# Reading a nanobody interface on RelE

The target is a RelE protein from unclassified Candidatus Peregrinibacteria, and this sequence may be just one domain of it. The site comprises its N-terminal strand and the helices that follow.

Target sequence: MYKIIILKHAQKEASTLPQKDQKRISVAITSLATDPFRGKQMHGDYKGVWTIRVWPYRIMYRIEKEMVTVIVLRVGHRKDVYR

Starting nanobody, 126 residues: QVQLVESGGGLVQAGGSLRLSCAASGRIFSTNNMGWFRQAQGKEREFVATINLIGSVAYYTNSVKGRFTISRDDATNTVYLQMNSLKPEDTAIYYCAAARGLIIGPRPRPEDYAYWGQGTQVTVSS

Structure prediction before any mutation:
């Protein structure tokens, strides 16, 4: 079972969403504790980053296997989570 | 310095209700998932309820589902545990806790929590 750490930036991004969408985001993030590999692995400039979709939003995260930890990096619309 | 303070415990008849309160510092309240644990005499501390900071989504241990409700009030930095239909097996010291960082998991363990209140006794008489 993975521990989940949400970076302050990601927490702030999530807090700007409508309450019903925050609930959907929270449930999706929690699901990563049991299966963090259910997401899509990113490539290129985002190598090592994973994403799951909670339409119209995306959650970007990293899996630290040795620490058994998921680190949530970003939450928001695709255009807003792009670096 | 005391950062989490529980209140609302007491003696109640089986079938009765109590509402526990946990006042937290603004920093702890706004940056951590909050939860309730309990410890009956001679037993290990066990998870009761947690409420996620994002979306205020609540999770409960099976034995309290449908009877207990966790909630948060951002205006007062307070977490509540509404306990209805109380049973003698609910008798315990109830602890408010804040997770280390924003740890979210379906089976929270005491080891995952960095901040603890001193506890409040709940006693349910038969």

Numbering runs sequentially along each chain, with no antibody scheme. All structures and binding outcomes here are computed, and none has been measured.

At the outset, the binder's CDR2 lies against the target's helices, CDR3 meets the strand, and CDR1 reaches the target's Gln11. Each trial makes replacements in the template, meaning the best design so far.

## Trial 1

Basically, p.Gly101Glu pushes predicted binding downward. The binder's Gly101, in CDR3, has no persistent target contact, yet with glutamate the complex cannot be placed confidently. The contacts offer no explanation, and the template stays.

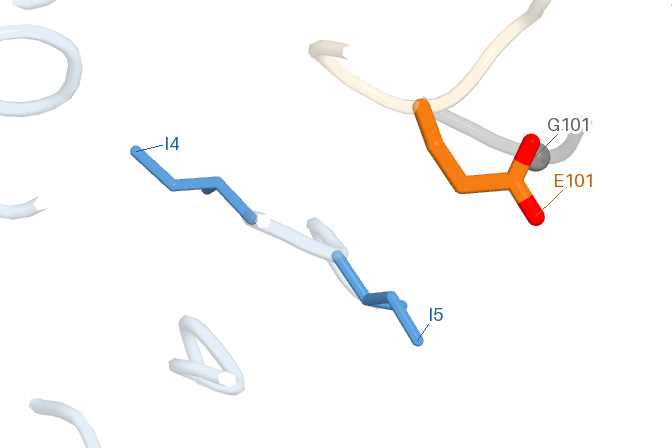
The p.Gly101Glu replacement near target Ile4 and Ile5, with the old side chain gray, the new one orange and target residues blue. Each close-up shows one of several predicted models, with close polar atoms joined by dashes; a bond that most other predictions lack is treated as absent in the text.

## Trial 2

The binder carrying p.Asn52Tyr is predicted to underperform the template. Asn52, in CDR2, hydrogen-bonds to the target's Ser26 and Thr30, whereas tyrosine yields no reliable pose. A large ring probably fits poorly where a short polar group meets these hydroxyls, and the asparagine stays.

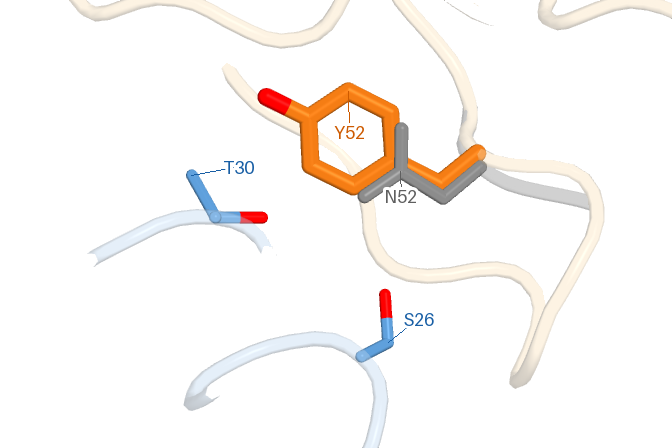
The p.Asn52Tyr replacement beside target Ser26 and Thr30.

## Trial 3

The p.Leu53Val/p.Ser56Gly/p.Leu102Ser/p.Ile104Tyr variant is expected to bind more avidly than the template, and takes its place. In CDR3, Leu102 packs against the target's Ile6 and Gln11. Serine still touches Ile6, pairs backbones with it, and adds hydrogen bonds to that backbone and to Gln11. Tyr104 trades isoleucine's packing on target Thr30 for Ile6, keeps Ile4, and takes over the backbone bond to Ile4 from the binder's Ile103.

In CDR2, Val53 only grazes target Gln11, where leucine packed, and position 56 remains marginal. The binder's Tyr59 gains a hydrogen bond to target Thr30, and its Pro106 settles against Thr30 and Ala33. Better pairing with the strand is a plausible cause, though no replacement is isolated.

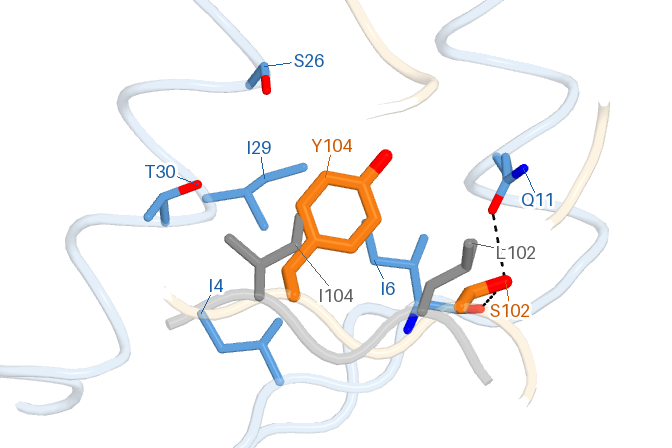
The p.Leu102Ser/p.Ile104Tyr replacements with target Ile4, Ile6, Gln11 and Thr30.

## Trial 4

The interaction between the target and the p.Asn52Thr/p.Gly101Glu variant is predicted to benefit, and both replacements go forward. Thr52, small and polar, preserves the hydrogen bond to target Ser26, while Glu101 finds no lasting partner. The binder's Tyr104 gains a hydrogen bond to target Ser26 and packing on Ile29, although its Val57 and Ser102 shed some contacts. Glutamate at 101, unfavorable alone in trial 1, is evidently acceptable in this setting.

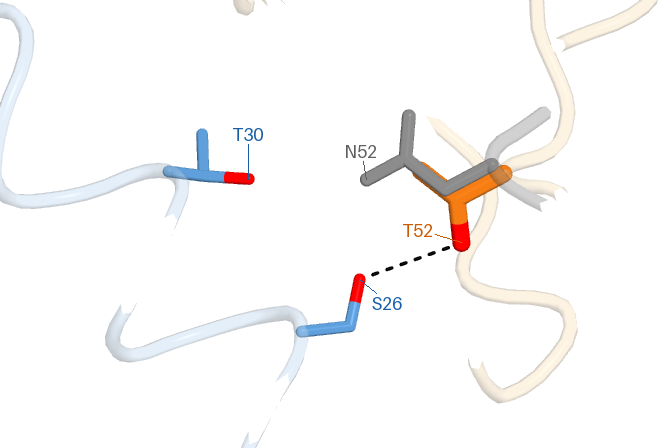
The p.Asn52Thr replacement beside target Ser26 and Thr30.

## Trial 5

Basically, p.Ser30Arg/p.Thr31Asp/p.Arg109Lys moves computed binding upward, giving a new template. In CDR1, position 30 skims the target's Gln11 before and after, and position 31 keeps its backbone hydrogen bond to it. Neither arginine nor lysine at 109, in CDR3, engages the target consistently. The contacts leave this gain unexplained.

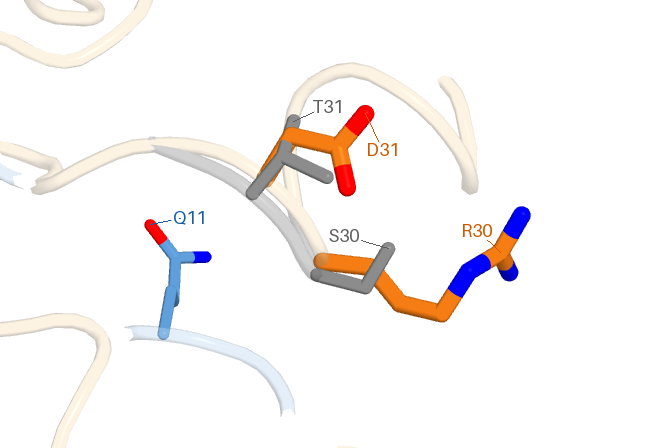
The p.Ser30Arg/p.Thr31Asp replacements near target Gln11.

## Trial 6

The binder carrying p.Gly55Asn/p.Val57Leu/p.Asp112Gly is predicted to fall far short of the template, and is set aside. In the template's CDR2, the Gly55 backbone hydrogen-bonds to the target's Gln19 and Gln22, and Val57 rests on its Lys23 and Val27. In CDR3, Asp112 forms a salt bridge with target Lys3. The variant has no dependable pose. Crowding at the helix or loss of the charge pair could each be responsible.

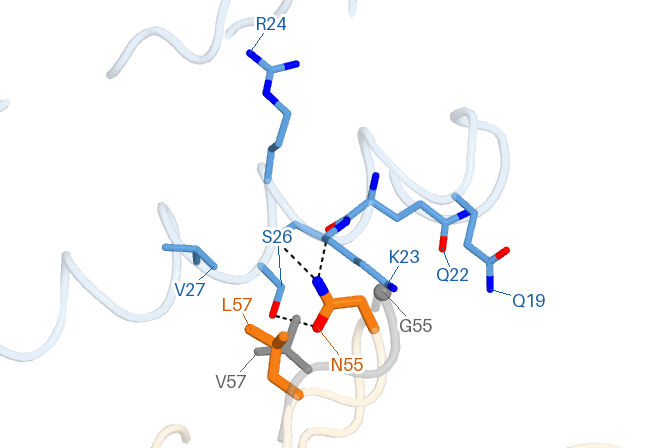
The p.Gly55Asn/p.Val57Leu replacements with target Gln19, Gln22, Lys23 and Val27.

## Trial 7

The p.Gly55Ser variant is expected to bind far less avidly than the template, which stands. Even this small side chain leaves the complex without a confident pose. Glycine probably lets CDR2 approach closely enough, or bend sharply enough, to offer its backbone to the target's Gln19 and Gln22.

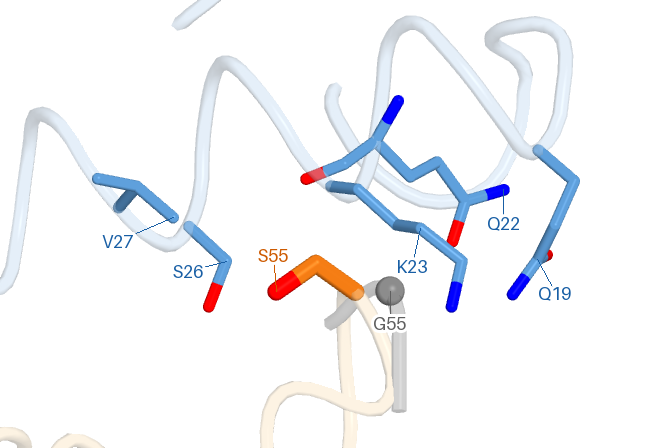
The p.Gly55Ser variant laid onto the earlier design's pose, near target Gln19, Gln22 and Lys23.

## Trial 8

The interaction between the target and the p.Gly55Tyr variant is predicted to suffer severely, so glycine stays. Again no reliable pose emerges to replace the backbone bonds to target Gln19 and Gln22. With serine and tyrosine each failing alone, the difficulty seems to be having a side chain here at all.

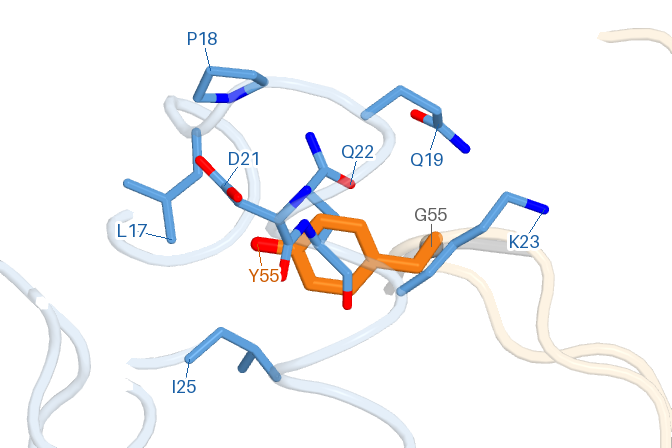
The p.Gly55Tyr variant laid onto the earlier design's pose, near target Pro18, Gln19, Gln22 and Lys23.

## Trial 9

Basically, p.Val53Ile/p.Gly56Ser/p.Ser102Thr/p.Pro106Val sends predicted binding downward, and none is kept. Ile53 packs on the target's Gln11 where valine only brushed it, but the binder's Asp31 and Ile54 lose their contacts there. Position 56 stays peripheral, and Gly55 gains a backbone bond to target Lys23.

Thr102 packs on target Ile6 but forfeits serine's hydrogen bonds to its backbone. Val106 gives up proline's contact with target Thr30 and scarcely reaches Met1. A looser hold by CDR3 may account for the decline.

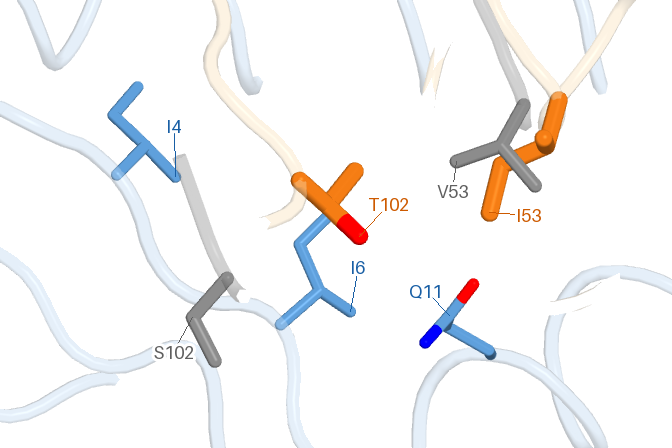
The p.Val53Ile/p.Ser102Thr replacements with target Ile4, Ile6 and Gln11, the old binder laid onto the new pose.

## Trial 10

The binder carrying p.Arg30Ser/p.Thr52Phe/p.Arg107Glu is predicted to underperform the template, and is dropped. Ser30 loses arginine's faint contact with target Gln11, and position 107 in CDR3 has no stable contact either way. Phe52 cannot make threonine's hydrogen bond and merely grazes target Ser26 and Thr30, though the binder's Val57 regains packing on Ser26. Taken with trial 2, this suggests that 52 suits a small polar residue better than a ring.

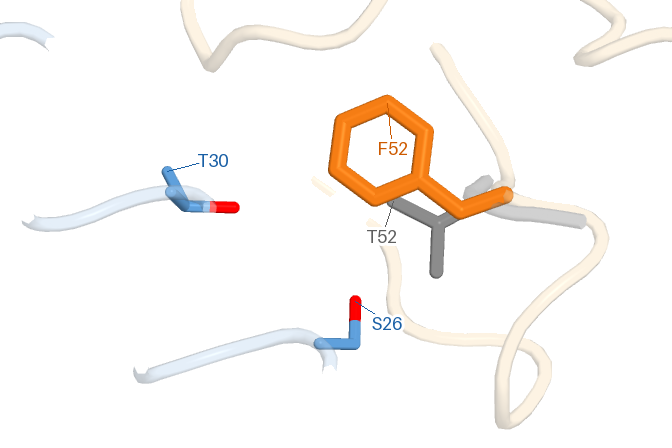
The p.Thr52Phe replacement beside target Ser26 and Thr30.

## Trial 11

The p.Ile54Ser/p.Ser102Pro/p.Tyr104Trp variant is expected to bind much less avidly than the template, which remains. The binder's Ile54 ordinarily packs among the target's Gln11, Ala14, Gln22 and Ser26, while its Ser102 and Tyr104 pair with the backbone of target Ile6 and Ile4. The variant cannot be placed with confidence. Serine removes hydrophobic bulk, proline has no backbone NH to donate, and tryptophan needs more room, so any of them could be at fault.

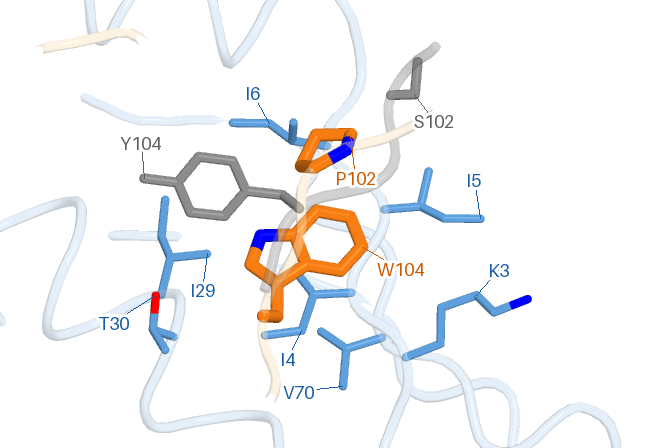
The p.Ser102Pro/p.Tyr104Trp replacements near target Ile4, Ile6, Ile29 and Thr30, the variant laid onto the earlier design's pose.

## Trial 12

The interaction between the target and the p.Ser102Gly/p.Gly105Met/p.Arg107Glu variant is predicted to benefit, making this the template. Gly102 gives up serine's extra hydrogen bond but keeps the backbone pairing with target Ile6. Where Gly105 had no regular contact, methionine lays a flexible, nonpolar chain over the target's Met1, Lys3 and Ile4. Position 107 remains unengaged, and the binder's Tyr104 adds packing on target Ser26. Met105 is an attractive explanation, but it is not tested alone.

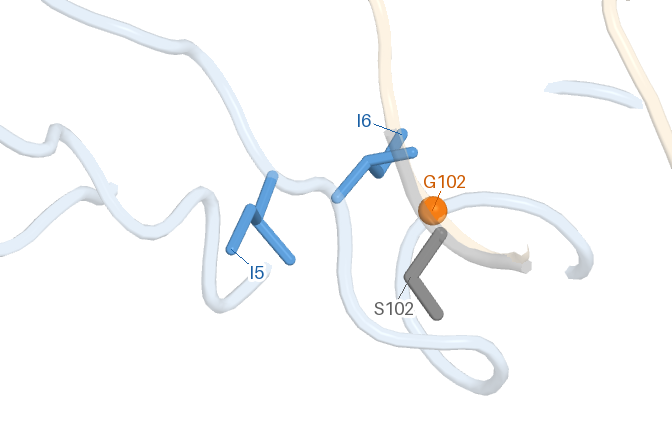
The p.Ser102Gly replacement beside target Ile5 and Ile6.

## Trial 13

Basically, p.Gly56Leu/p.Gly102Pro/p.Tyr104Gln drives predicted binding sharply downward, and the template holds. Gly56 lies at the fringe of the target's Gln19 and Lys23, Gly102 pairs with its Ile6, and Tyr104 spans its strand and helix. No trustworthy pose survives the replacements. Proline at 102 recurs from trial 11 and could disrupt backbone pairing, but the three effects cannot be separated here.

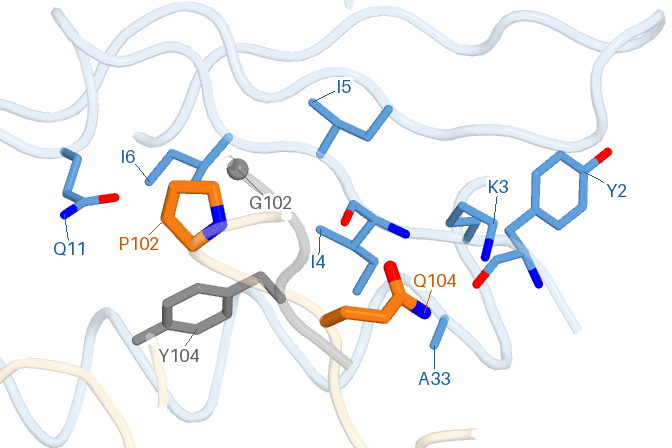
The p.Gly102Pro/p.Tyr104Gln replacements near target Ile4, Ile6 and Gln11, the variant laid onto the earlier design's pose.

## Trial 14

The binder carrying p.Tyr104Gln alone is predicted to outperform the template, and replaces it. Tyrosine packs on the target's Ile4, Ile6, Ser26, Ile29 and Thr30 and hydrogen-bonds to Ser26. Glutamine surrenders much of that packing but keeps the Ile6 contact and the backbone pairing with Ile4. It hydrogen-bonds to target Ser26, including its backbone, and to Thr30. The binder's Ile54 now reaches target Ile6 as well.

An amide, able to both donate and accept, seems to suit these polar groups better than a ring does. The result also points to Leu56, Pro102 or the combination as the trouble in trial 13.

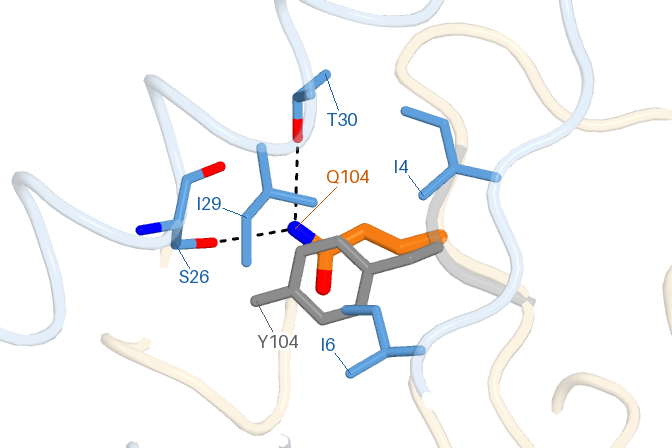
The p.Tyr104Gln replacement among target Ile4, Ile6, Ser26, Ile29 and Thr30.

## Trial 15

The p.Tyr59Phe/p.Gly102Val variant is expected to bind far less avidly than the template, and is not retained. Phe59, in CDR2, still packs on target Thr30 but lacks the hydroxyl that bonded to it. Val102 keeps the backbone pairing and adds packing on target Ile6 and Gln11. Meanwhile the binder's Asp31 loses its bond to Gln11, and its Glu101 loses a salt bridge that the template by now makes with target Lys8. The added packing apparently cannot repay these polar losses, whichever replacement causes the drop.

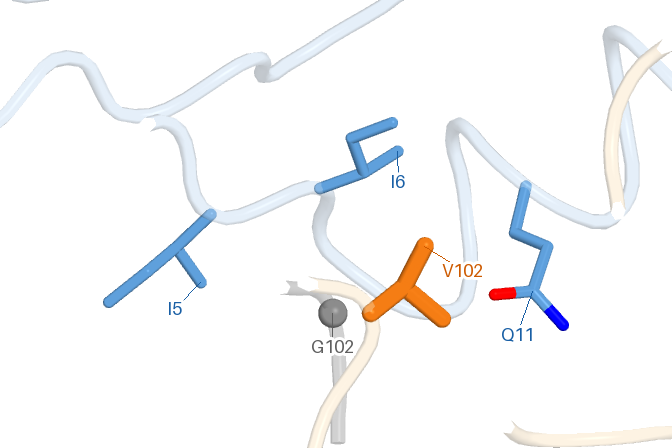
The p.Gly102Val replacement with target Ile5, Ile6 and Gln11.

## Trial 16

The interaction between the target and the p.Arg30Asn/p.Ile54Phe/p.Gly102Ser variant is predicted to suffer greatly, leaving the template in place. Asn30 falls out of touch with target Gln11, and Ser102 pairs with Ile6 as glycine does. Phe54 extends isoleucine's packing to target Ile25 and Ile29 but loses the backbone hydrogen bond to Ser26. The binder's Met105 picks up target Tyr2, while its Glu101 again parts from Lys8. Since earlier templates tolerate Ser102, I suspect the ring displaces CDR2, though that is not isolated.

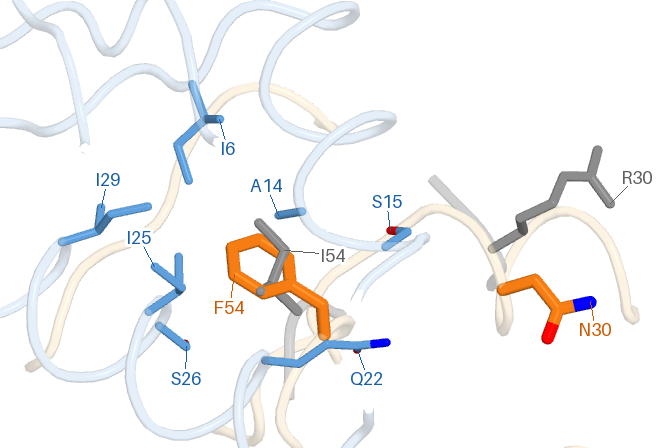
The p.Arg30Asn/p.Ile54Phe replacements with target Ile6, Ala14, Gln22, Ile25, Ser26 and Ile29.

## Trial 17

Basically, p.Met105Trp shifts computed binding downward, so methionine stays. Tryptophan retains the packing on the target's Met1 and Lys3 and adds Tyr2, but the binder's Ile103 loses its contact with Lys3. The rigid indole may lie along the strand less comfortably than methionine does, disturbing its neighbor.

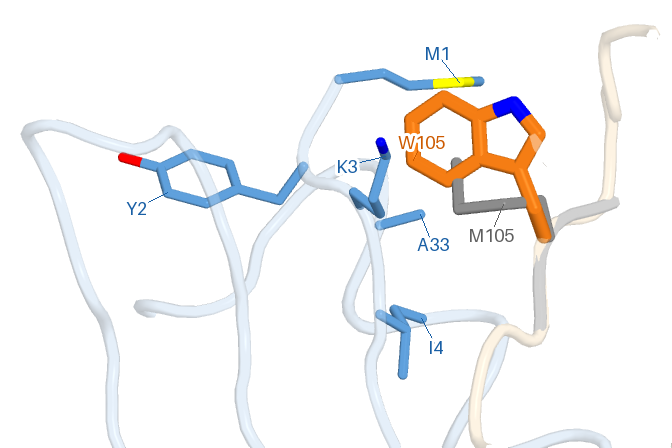
The p.Met105Trp replacement beside target Met1, Tyr2 and Lys3.

## Trial 18

The binder carrying p.Arg30Lys/p.Gln104Phe is predicted to underperform the template, and is discarded. Lys30, like arginine, only brushes target Gln11. Phe104 keeps the backbone pairing with target Ile4 and restores tyrosine-like packing, but cannot make glutamine's hydrogen bonds to Ser26 and Thr30. The binder's Ile54 also withdraws from target Ile6. The lost bonds are the likelier cause, in keeping with trial 14.

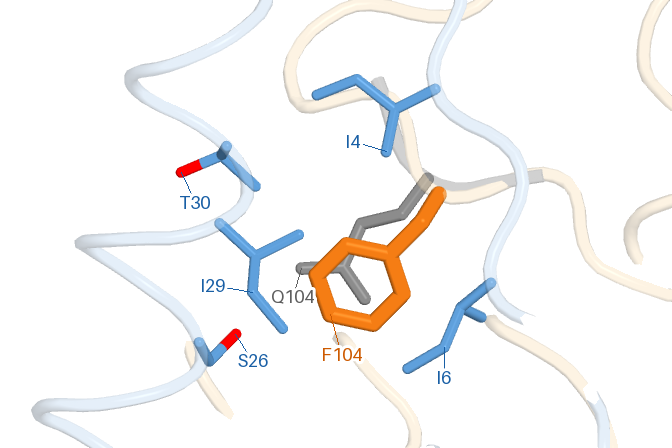
The p.Gln104Phe replacement among target Ile4, Ile6, Ser26, Ile29 and Thr30.

## Trial 19

The p.Gln104Phe/p.Met105Val/p.Pro106His variant is expected to bind much less avidly than the template, which is kept. Phe104 again exchanges hydrogen bonds for packing, and the shorter Val105 loses methionine's hold on the target's Met1 and Lys3. His106 touches target Met1 and Thr30, as proline does. The binder's Ile54 leaves target Ile6, and its Ile103 leaves Lys3. The steeper fall than in trial 18 suggests an added cost from Val105, His106 or both.

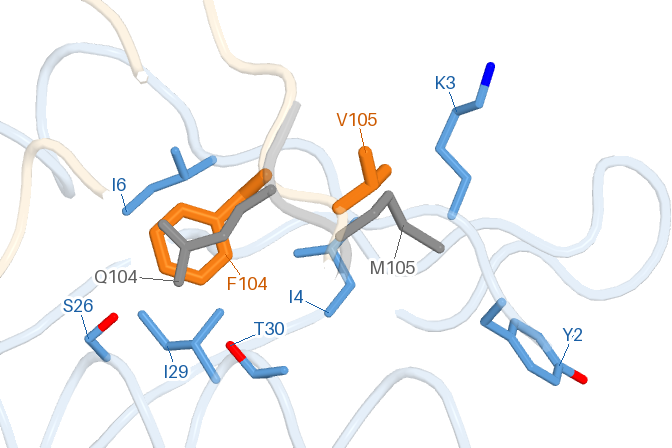
The p.Gln104Phe/p.Met105Val replacements with target Lys3, Ile4, Ile6, Ser26 and Thr30.

## What this target wants

The best design overall comes from trial 14 and carries the replacements of trials 3, 4, 5 and 12, as later updated. Its modelled interface is confident, and its predicted binding is far better than that of the starting nanobody.

Final sequence: QVQLVESGGGLVQAGGSLRLSCAASGRIFRDNNMGWFRQAQGKEREFVATITVIGGVAYYTNSVKGRFTISRDDATNTVYLQMNSLKPEDTAIYYCAAAREGIQMPEPKPEDYAYWGQGTQVTVSS

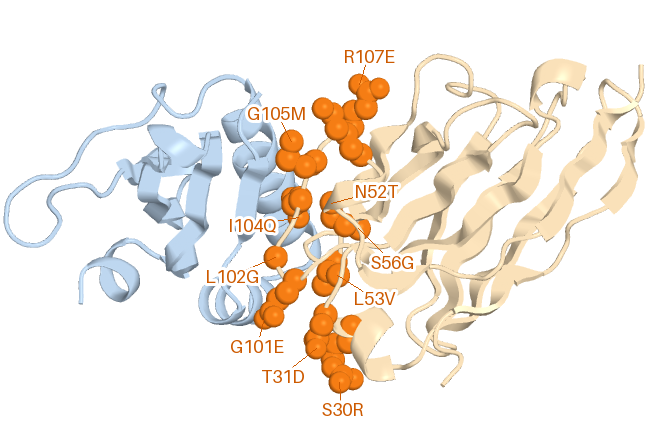
The whole final complex, with the target pale blue, the binder pale orange and side chains that differ from the start as orange spheres.

The predictions favor a CDR3 that pairs with the target's strand, through the backbone of Gly102 to target Ile6 and of Gln104 to target Ile4. Glycine or serine suits 102. The clearest single gain is glutamine at 104, whose amide reaches across to target Ser26 and Thr30. The binder's Ile103, flexible Met105 and Pro106 cover the start of the strand, while its acidic Glu101 and Asp112 meet target Lys8 and Lys3.

On the helices, the predictions favor a close-fitting CDR2: a small polar residue at 52 for target Ser26, aliphatic isoleucine at 54, and glycine at 55. The binder's Val57 packs on target Lys23 and Val27, its Tyr59 offers a hydroxyl to Thr30, and in CDR1 the Asp31 backbone bonds to target Gln11.

The firmest things to avoid are a side chain at binder position 55, a ring at 52 and tryptophan at 105. Proline, threonine or valine at 102, and phenylalanine at 54, 59 or 104, also look unfavorable, though they appear only alongside other replacements. Across these models, extra packing repeatedly fails to make up for lost hydrogen bonds.